Mutating a minibinder against bacterial DNA polymerase subunit beta

The target was a bacterial DNA polymerase subunit beta, possibly a single domain of it, and the binder was a helical protein of 92 residues.

Target sequence: MDKKIADREEIRRNIQNIQAKLRLLGVKSLALFGSASRNEAVSGSDIDFLVDFERPYTFDRYMDVKLLLEDLLLCDVDLVTPDAVRPELKDNVNKDLYRVA

Starting binder sequence: MKELIKELRELIKEVRKMGWEPGEIDVEIIEFFVKDNGEGAIKDMVEWVKRKLKEIKESKTKDERRSKRYRKYAPKMLAIVAALLKLLEKRQ

A model of the two together, with the target as the first chain:
Amino acid sequence: MDKKIADREEIRRNIQNIQAKLRLLGVKSLALFGSASRNEAVSGSDIDFLVDFERPYTFDRYMDVKLLLEDLLLCDVDLVTPDAVRPELKDNVNKDLYRVA
Amino acid sequence: MKELIKELRELIKEVRKMGWEPGEIDVEIIEFFVKDNGEGAIKDMVEWVKRKLKEIKESKTKDERRSKRYRKYAPKMLAIVAALLKLLEKRQ
């Protein structure tokens, strides 16, 4: 019997429940990257998201989305915007994207 | 600038009275906002911390789920304030 480790599809289903709230906060798109996007996350790991906001956006909106996701998923979330990704990391982030909203 | 540093030190004291220690800092996002908007971004971050402190103090519901969420806010507030202090002290 196969056991699942951190299921990206389950994360996507949970996020669908708050899609309207994400849109109200200005989220254009949201994707997993990193270990969660590869179904390699272990229990207790941070979950990495790449978020694209309608511009302009504020620190307040960034934090509201971060906390909303953490409340939904009951774990810490690393929330990254494309503008804040260091250039040397862009390829690594982009190759693993799994869109969830 | 000196007044912002003083305010940040008072905020750290207030958050620490709640019994929390600083969490890990997402310095890259803080640096991005400060680079893009300068002093305006710093004010926004300070106002975010103040709003969350106010929400915590005014909460009428103190159940375990609310306490758990509050525990997540305090380390983040300390991390934000500590990162801002480092950035401002470098620019002095």

The site on the target combined a largely hydrophobic patch, including Tyr57, Phe59, Tyr62, Met63 and Leu67, with acidic residues such as Asp60, Glu70, Asp71, Asp76 and Asp78. All structures and binding effects described here were predicted by computation, and none was measured. Every mutation was made in the binder, and each mutant was compared with its parent, the best design up to that point.

The mutant p.Met45Leu + p.Arg69Ala + p.Lys72Gly ranked worse than the starting design. Met45 in helix 3 had rested against target Phe59. In helix 5, Arg69 had formed a salt bridge with target Asp71, and Lys72 had grazed target residues 74 to 76. The mutant could not be placed reliably on the target, so its contacts were unknown, and the starting design remained the parent.

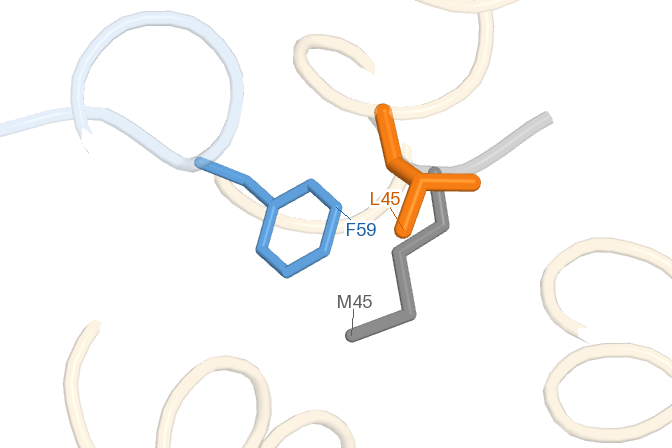
Close-up of p.Met45Leu beside target Phe59, with the old side chain gray, the new one orange and target residues blue. In every panel, a dashed line is a polar contact in that particular model; the text counts only contacts that most of the models share.

The combination p.Pro75Arg + p.Lys76His + p.Met77Ala, all in helix 5, was far superior by the score and became the parent. Lys76 had lain against target Lys66 and Leu67 and paired with Glu70. His76 instead packed against target Met63 and Lys66 and hydrogen-bonded to Glu70, so a compact polar ring may have suited this border between hydrophobic and charged surface. Arg75 only brushed target Asp76, position 77 stayed out of contact, and binder Ile25 newly reached target Met63. No single mutation could be credited.

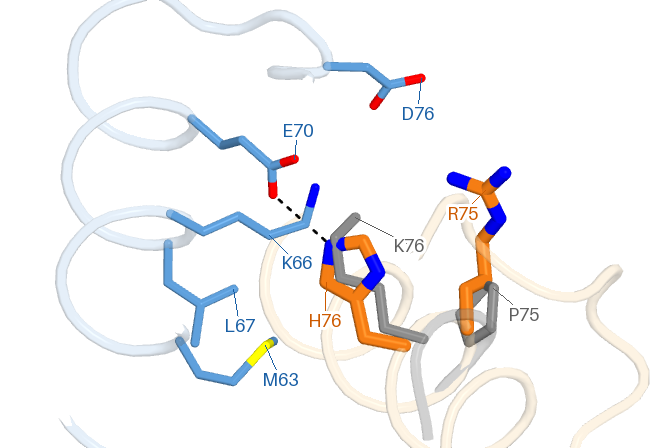
Close-up of p.Lys76His and p.Pro75Arg with target Met63, Lys66, Leu67, Glu70 and Asp76.

The pair p.Ile25Val + p.Asp44Lys was computed to be unfavorable and was dropped. Valine, one carbon shorter, lost the contact that loop residue Ile25 had made with target Met63. In helix 3, Lys44 lost the faint touch of Asp44 on target Asp60, from which binder Trp48 also withdrew. Reduced packing plausibly outweighed new contacts from binder Phe32 and Arg69.

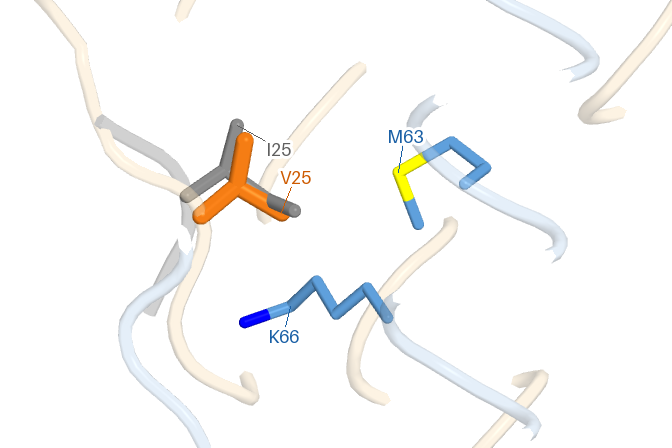
Close-up of p.Ile25Val with target Met63 and Lys66.

With p.Ile29His + p.Phe33Tyr + p.Arg51Asn, the design ranked far worse. In helix 2, Ile29 had packed against target Tyr62 and Ala84, whereas the more polar His29 met Val80. Tyr33 kept target Tyr57 and Phe59 and hydrogen-bonded to the Phe59 backbone, but lost Thr58. Asn51 in helix 3 gave up the salt bridge to target Asp60, and binder Ile25 left target Met63. A new salt bridge from binder Asp36 to target Arg55 evidently did not compensate.

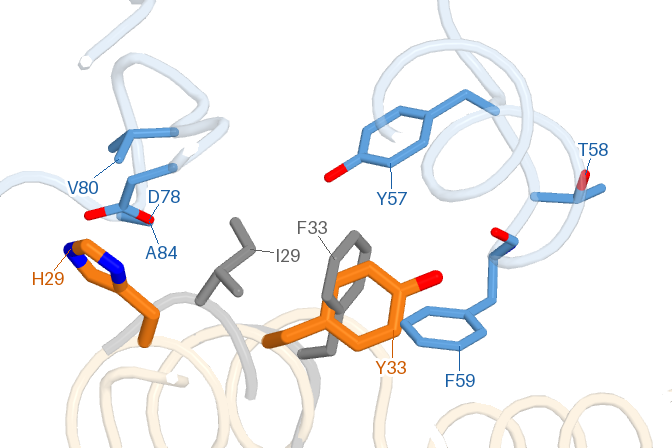
Close-up of p.Phe33Tyr and p.Ile29His, the old binder laid onto the new pose, with target Tyr57, Thr58, Phe59, Asp78, Val80 and Ala84.

The single mutation p.Asp36Arg in helix 2 was inferior by the score. Asp36 had no stable partner, while Arg36 brought a positive charge near target Arg55. Repulsion may have contributed, although that was only an inference from this pose. Binder Phe32 gained contact with target Ala84, but the parent was retained.

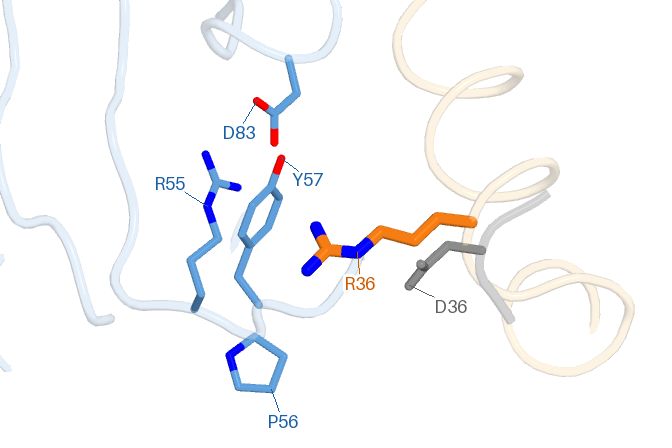
Close-up of p.Asp36Arg with target Arg55, Pro56, Tyr57 and Asp83.

The substitution p.Lys68Arg in helix 5 ranked better and was carried forward. It preserved the positive charge, and neither side chain touched the target consistently, so the contacts did not explain the gain.

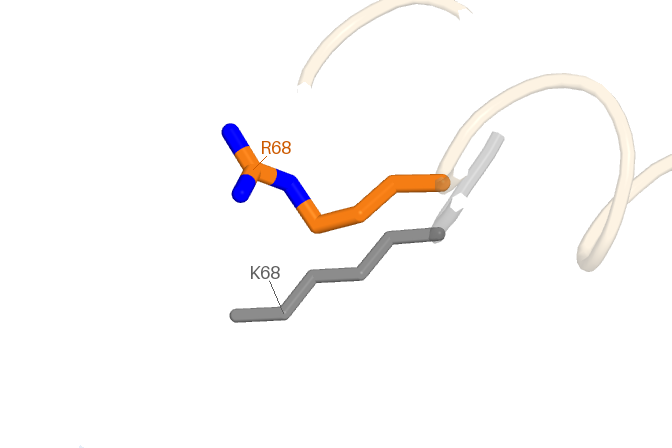
Close-up of p.Lys68Arg, with no target residue near enough to be drawn.

The mutant p.Phe33Met + p.Met45Gln + p.Tyr73Phe was computed to be strongly unfavorable and gave no dependable pose. In the parent, Phe33 had covered target Tyr57, Thr58 and Phe59, Met45 had also met Phe59, and Tyr73 in helix 5 had leaned on target Leu67. Removing a ring and adding a polar amide around the same target phenylalanine may have disrupted the hydrophobic center.

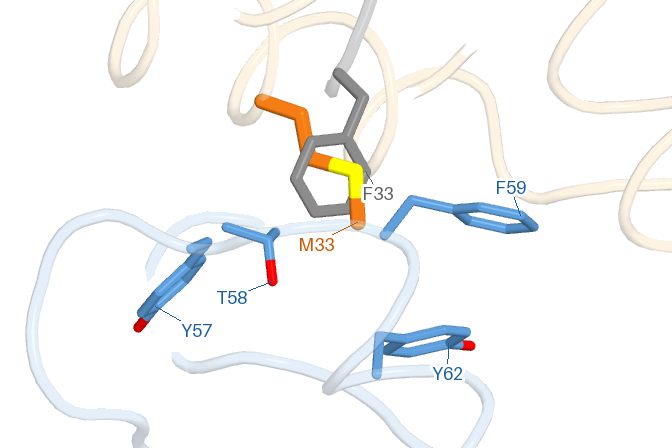
Close-up of p.Phe33Met with target Tyr57, Thr58, Phe59 and Tyr62.

The set p.Ile29Trp + p.Phe33Leu + p.Arg51Leu ranked far worse, and its position on the target was uncertain. Ile29 had fitted against target Tyr62, Thr81 and Ala84, where tryptophan may have been too bulky. Leu33 lacked the ring that had covered target residues 57 to 59, and Leu51 could not form a salt bridge with target Asp60.

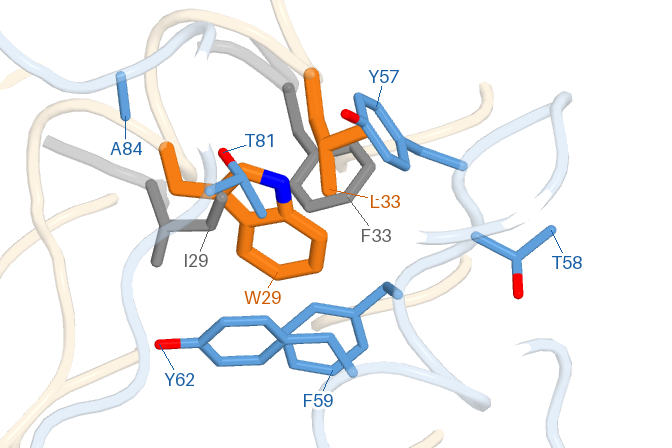
Close-up of p.Ile29Trp and p.Phe33Leu with target Tyr57, Thr58, Phe59, Tyr62, Thr81 and Ala84.

The mutant p.Leu8Ala + p.Ile29Val proved inferior by the score. Val29 still touched target Tyr62 and Ala84 but no longer reached Thr81. Binder Phe33 gained target Tyr62, while binder Arg69 lost its salt bridge to target Asp71. Position 8 in helix 1 lay off the interface, though shrinking it could have loosened the binder's own fold.

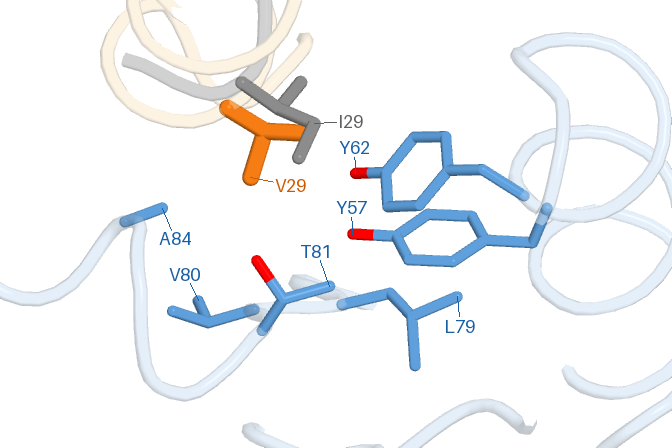
Close-up of p.Ile29Val with target Tyr57, Tyr62, Leu79, Val80, Thr81 and Ala84.

For p.Glu28Tyr + p.Ile29Leu + p.Met45Phe, the computed effect was strongly unfavorable, and no trustworthy complex emerged. Glu28 in helix 2 had lain against target Ala84 and Arg86, Ile29 against target Tyr62, Thr81 and Ala84, and Met45 against target Phe59. Added rings and altered branching may have spoiled the fit, which suggested that hydrophobicity alone was not enough.

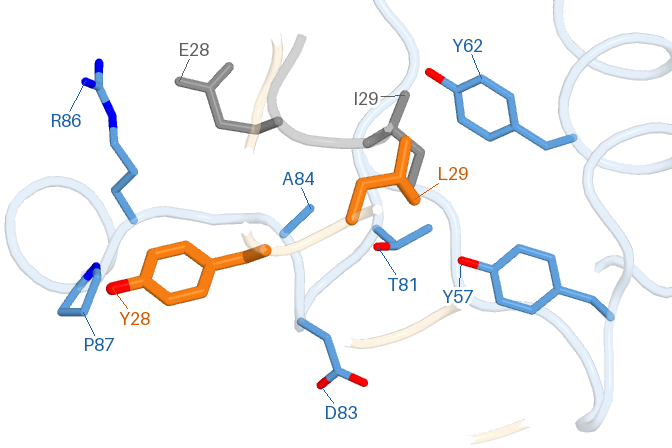
Close-up of p.Ile29Leu and p.Glu28Tyr with target Tyr57, Tyr62, Thr81, Asp83, Ala84, Arg86 and Pro87.

The pair p.Asp36Arg + p.Asp44Gln ranked worse. Gln44 only skimmed target Phe59 and Asp60, much as Asp44 had skimmed Asp60. Arg36 had no lasting contact this time, so repulsion from target Arg55 could not readily account for both mutants carrying it. The contacts left this loss unexplained.

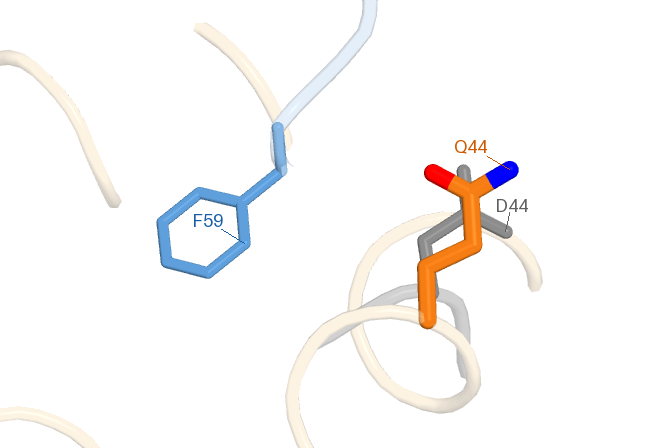
Close-up of p.Asp44Gln with target Phe59.

The mutant p.Asp26Asn + p.Glu28Arg + p.Phe32Leu was superior by the score and became the parent. Loop residue Asp26 had sat close to target Asp78, acid beside acid, and the similarly sized, neutral Asn26 hydrogen-bonded to it instead. Arg28 hydrogen-bonded to the backbone of target Ala84 and kept contact with Arg86, despite their like charges. In helix 2, Leu32 added target Ala84 to the Asp83 contact of Phe32, and binder Phe33 gained target Tyr62. Relief of repulsion was a plausible cause, though it was not isolated.

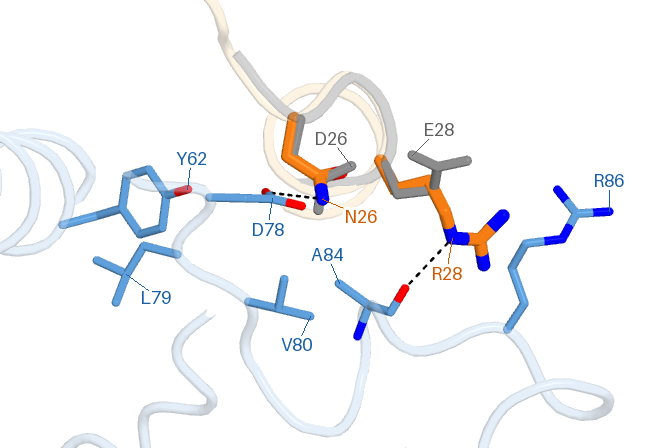
Close-up of p.Asp26Asn and p.Glu28Arg with target Tyr62, Asp78, Leu79, Val80, Ala84 and Arg86.

The mutations p.Ile25Asp + p.Leu32Met were computed to be strongly unfavorable. Ile25 had packed against target Met63 and Lys66, and the short, charged Asp25 held neither. Met32 kept target Ala84 but lost Asp83. Binder Glu24 also lost its backbone hydrogen bond to target Lys66, while binder Ile29 and Phe33 parted from target Ala84 and Thr58, respectively. As with valine, the result was consistent with position 25 needing hydrophobic reach.

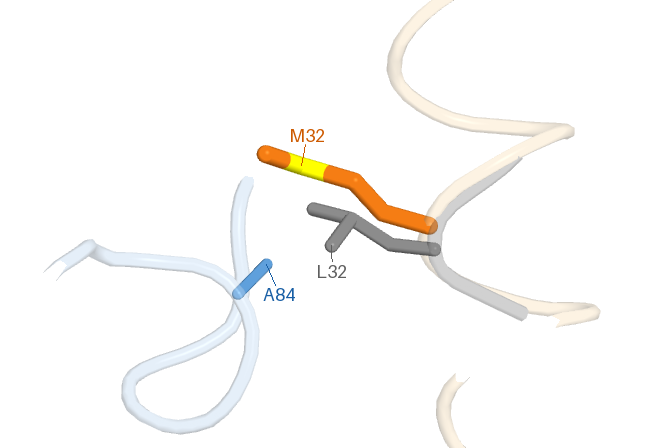
Close-up of p.Leu32Met, the old binder laid onto the new pose, with target Ala84.

The pair p.Glu24Leu + p.Arg75Met ranked better and was adopted as the parent. Loop residue Glu24 had touched target Asp76 and placed its charge near Asp46. Leu24 packed against target Asp46, Asp76 and Asp78 and kept the backbone hydrogen bond to Lys66, so removing an acid from this acidic cluster may have helped. Met75 lost the slight contact of Arg75 with target Asp76, while binder Lys72 left target Leu67 and Glu70 to form a salt bridge with that aspartate.

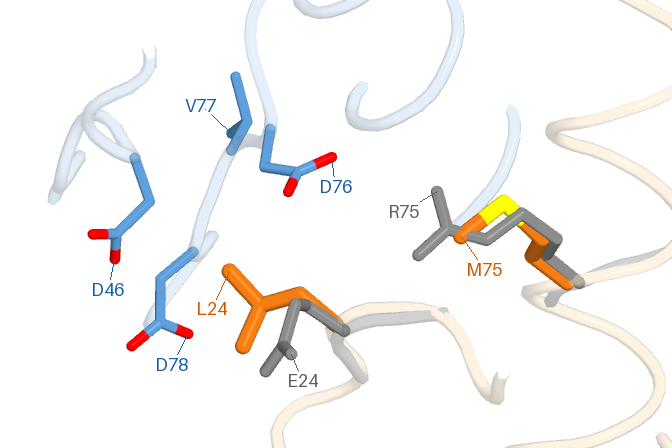
Close-up of p.Glu24Leu and p.Arg75Met with target Asp46, Asp76, Val77 and Asp78.

The mutant p.Asn26Thr + p.Met45Phe + p.Arg69Tyr was far inferior by the score and had no convincing pose. It replaced the amide bonded to target Asp78, the methionine on target Phe59 and the charge paired with target Asp71. Both mutants containing Phe45 had now fared badly, but each carried other mutations.

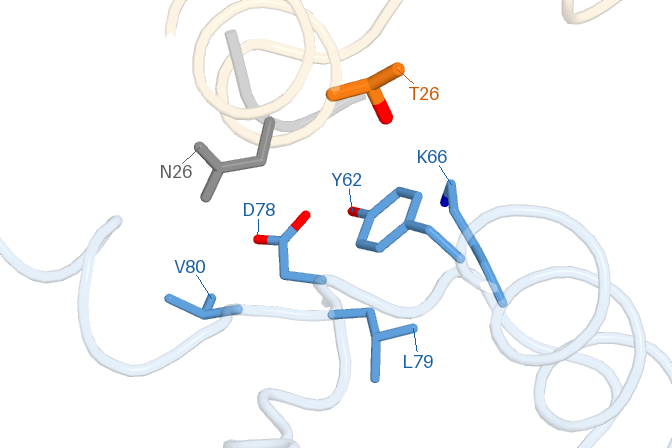
Close-up of p.Asn26Thr with target Tyr62, Lys66, Asp78, Leu79 and Val80.

The combination p.Phe33Met + p.Trp48Val + p.His76Tyr ranked far worse, with no reliable placement on the target. Phe33 had spanned target residues 57 to 59 and Tyr62, while Trp48 in helix 3 had covered target Phe59, Asp60 and Met63. Losing both rings probably stripped away much of the packing, and the longer Tyr76 may have fitted poorly where His76 had bonded to target Glu70.

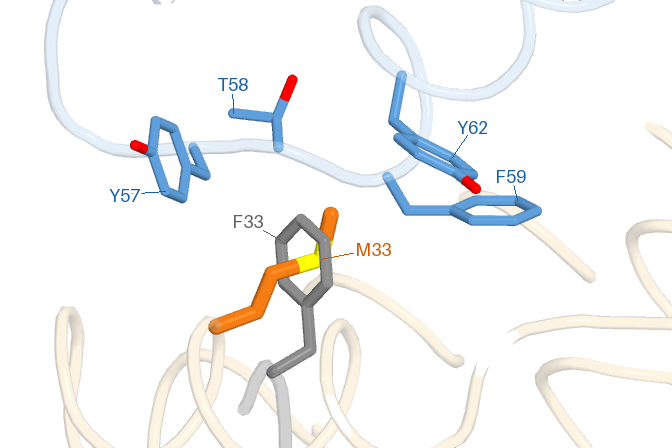
Close-up of p.Phe33Met with target Tyr57, Thr58, Phe59 and Tyr62.

The mutant p.Leu24Trp + p.Arg51Val + p.Lys72Asn was computed to be unfavorable. Trp24 kept target Asp78 and the backbone bond to Lys66, but lost Asp46 and Asp76. Val51 and Asn72 gave up salt bridges to target Asp60 and Asp76, respectively. Asn72 hydrogen-bonded to target Glu70 instead, while binder His76 moved its hydrogen bond from that residue to target Lys66. The lost charge pairs plausibly contributed.

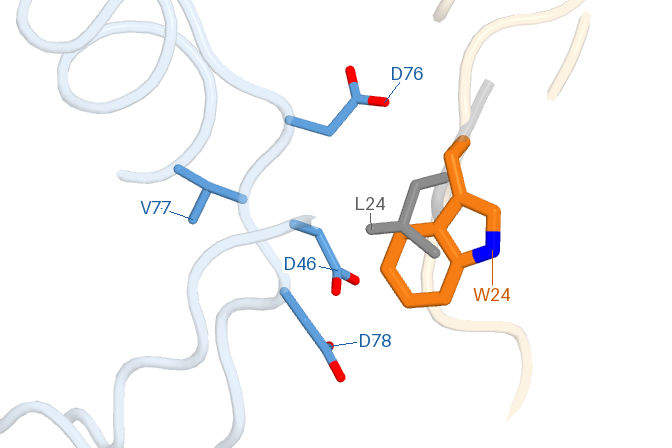
Close-up of p.Leu24Trp with target Asp46, Asp76, Val77 and Asp78.

The best design overall was the parent established by p.Glu24Leu + p.Arg75Met. It ranked far better than the start, had a confidently predicted interface, and carried p.Glu24Leu + p.Asp26Asn + p.Glu28Arg + p.Phe32Leu + p.Lys68Arg + p.Pro75Met + p.Lys76His + p.Met77Ala. In this model, binder Arg68 touched target Leu74.

Final binder sequence: MKELIKELRELIKEVRKMGWEPGLINVRIIELFVKDNGEGAIKDMVEWVKRKLKEIKESKTKDERRSRRYRKYAMHALAIVAALLKLLEKRQ

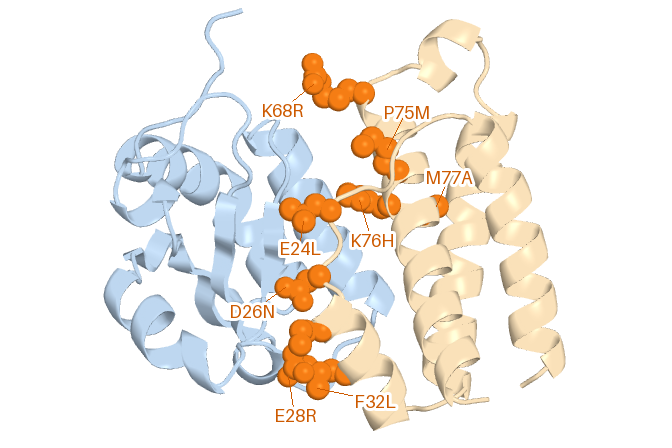
The whole final complex, with the target pale blue, the binder pale orange and side chains that differ from the start as orange spheres.

The predictions favored a closely fitted hydrophobic center. Binder Phe33 and Trp48 supplied aromatic rings, and Met45 and Ile80 aliphatic bulk, around target Phe59. Binder Ile29 fitted target Tyr62, Thr81 and Ala84, Ile25 reached target Met63 and Lys66, Leu32 covered target Asp83 and Ala84, and Tyr73 met target Leu67. Near the target's acids, the predictions favored positive or neutral side chains: binder Arg51, Arg69 and Lys72 for salt bridges to Asp60, Asp71 and Asp76, Asn26 and His76 for hydrogen bonds to Asp78 and Glu70, and Leu24 for packing.

The predictions argued against acids at binder positions 24 and 26, shorter side chains at 25, arginine at 36, loss of those salt bridges, and replacement of Ile29, Phe33, Met45 or Trp48. Of these, only arginine at 36 was tested alone, so the rest remained inferences from combined mutations.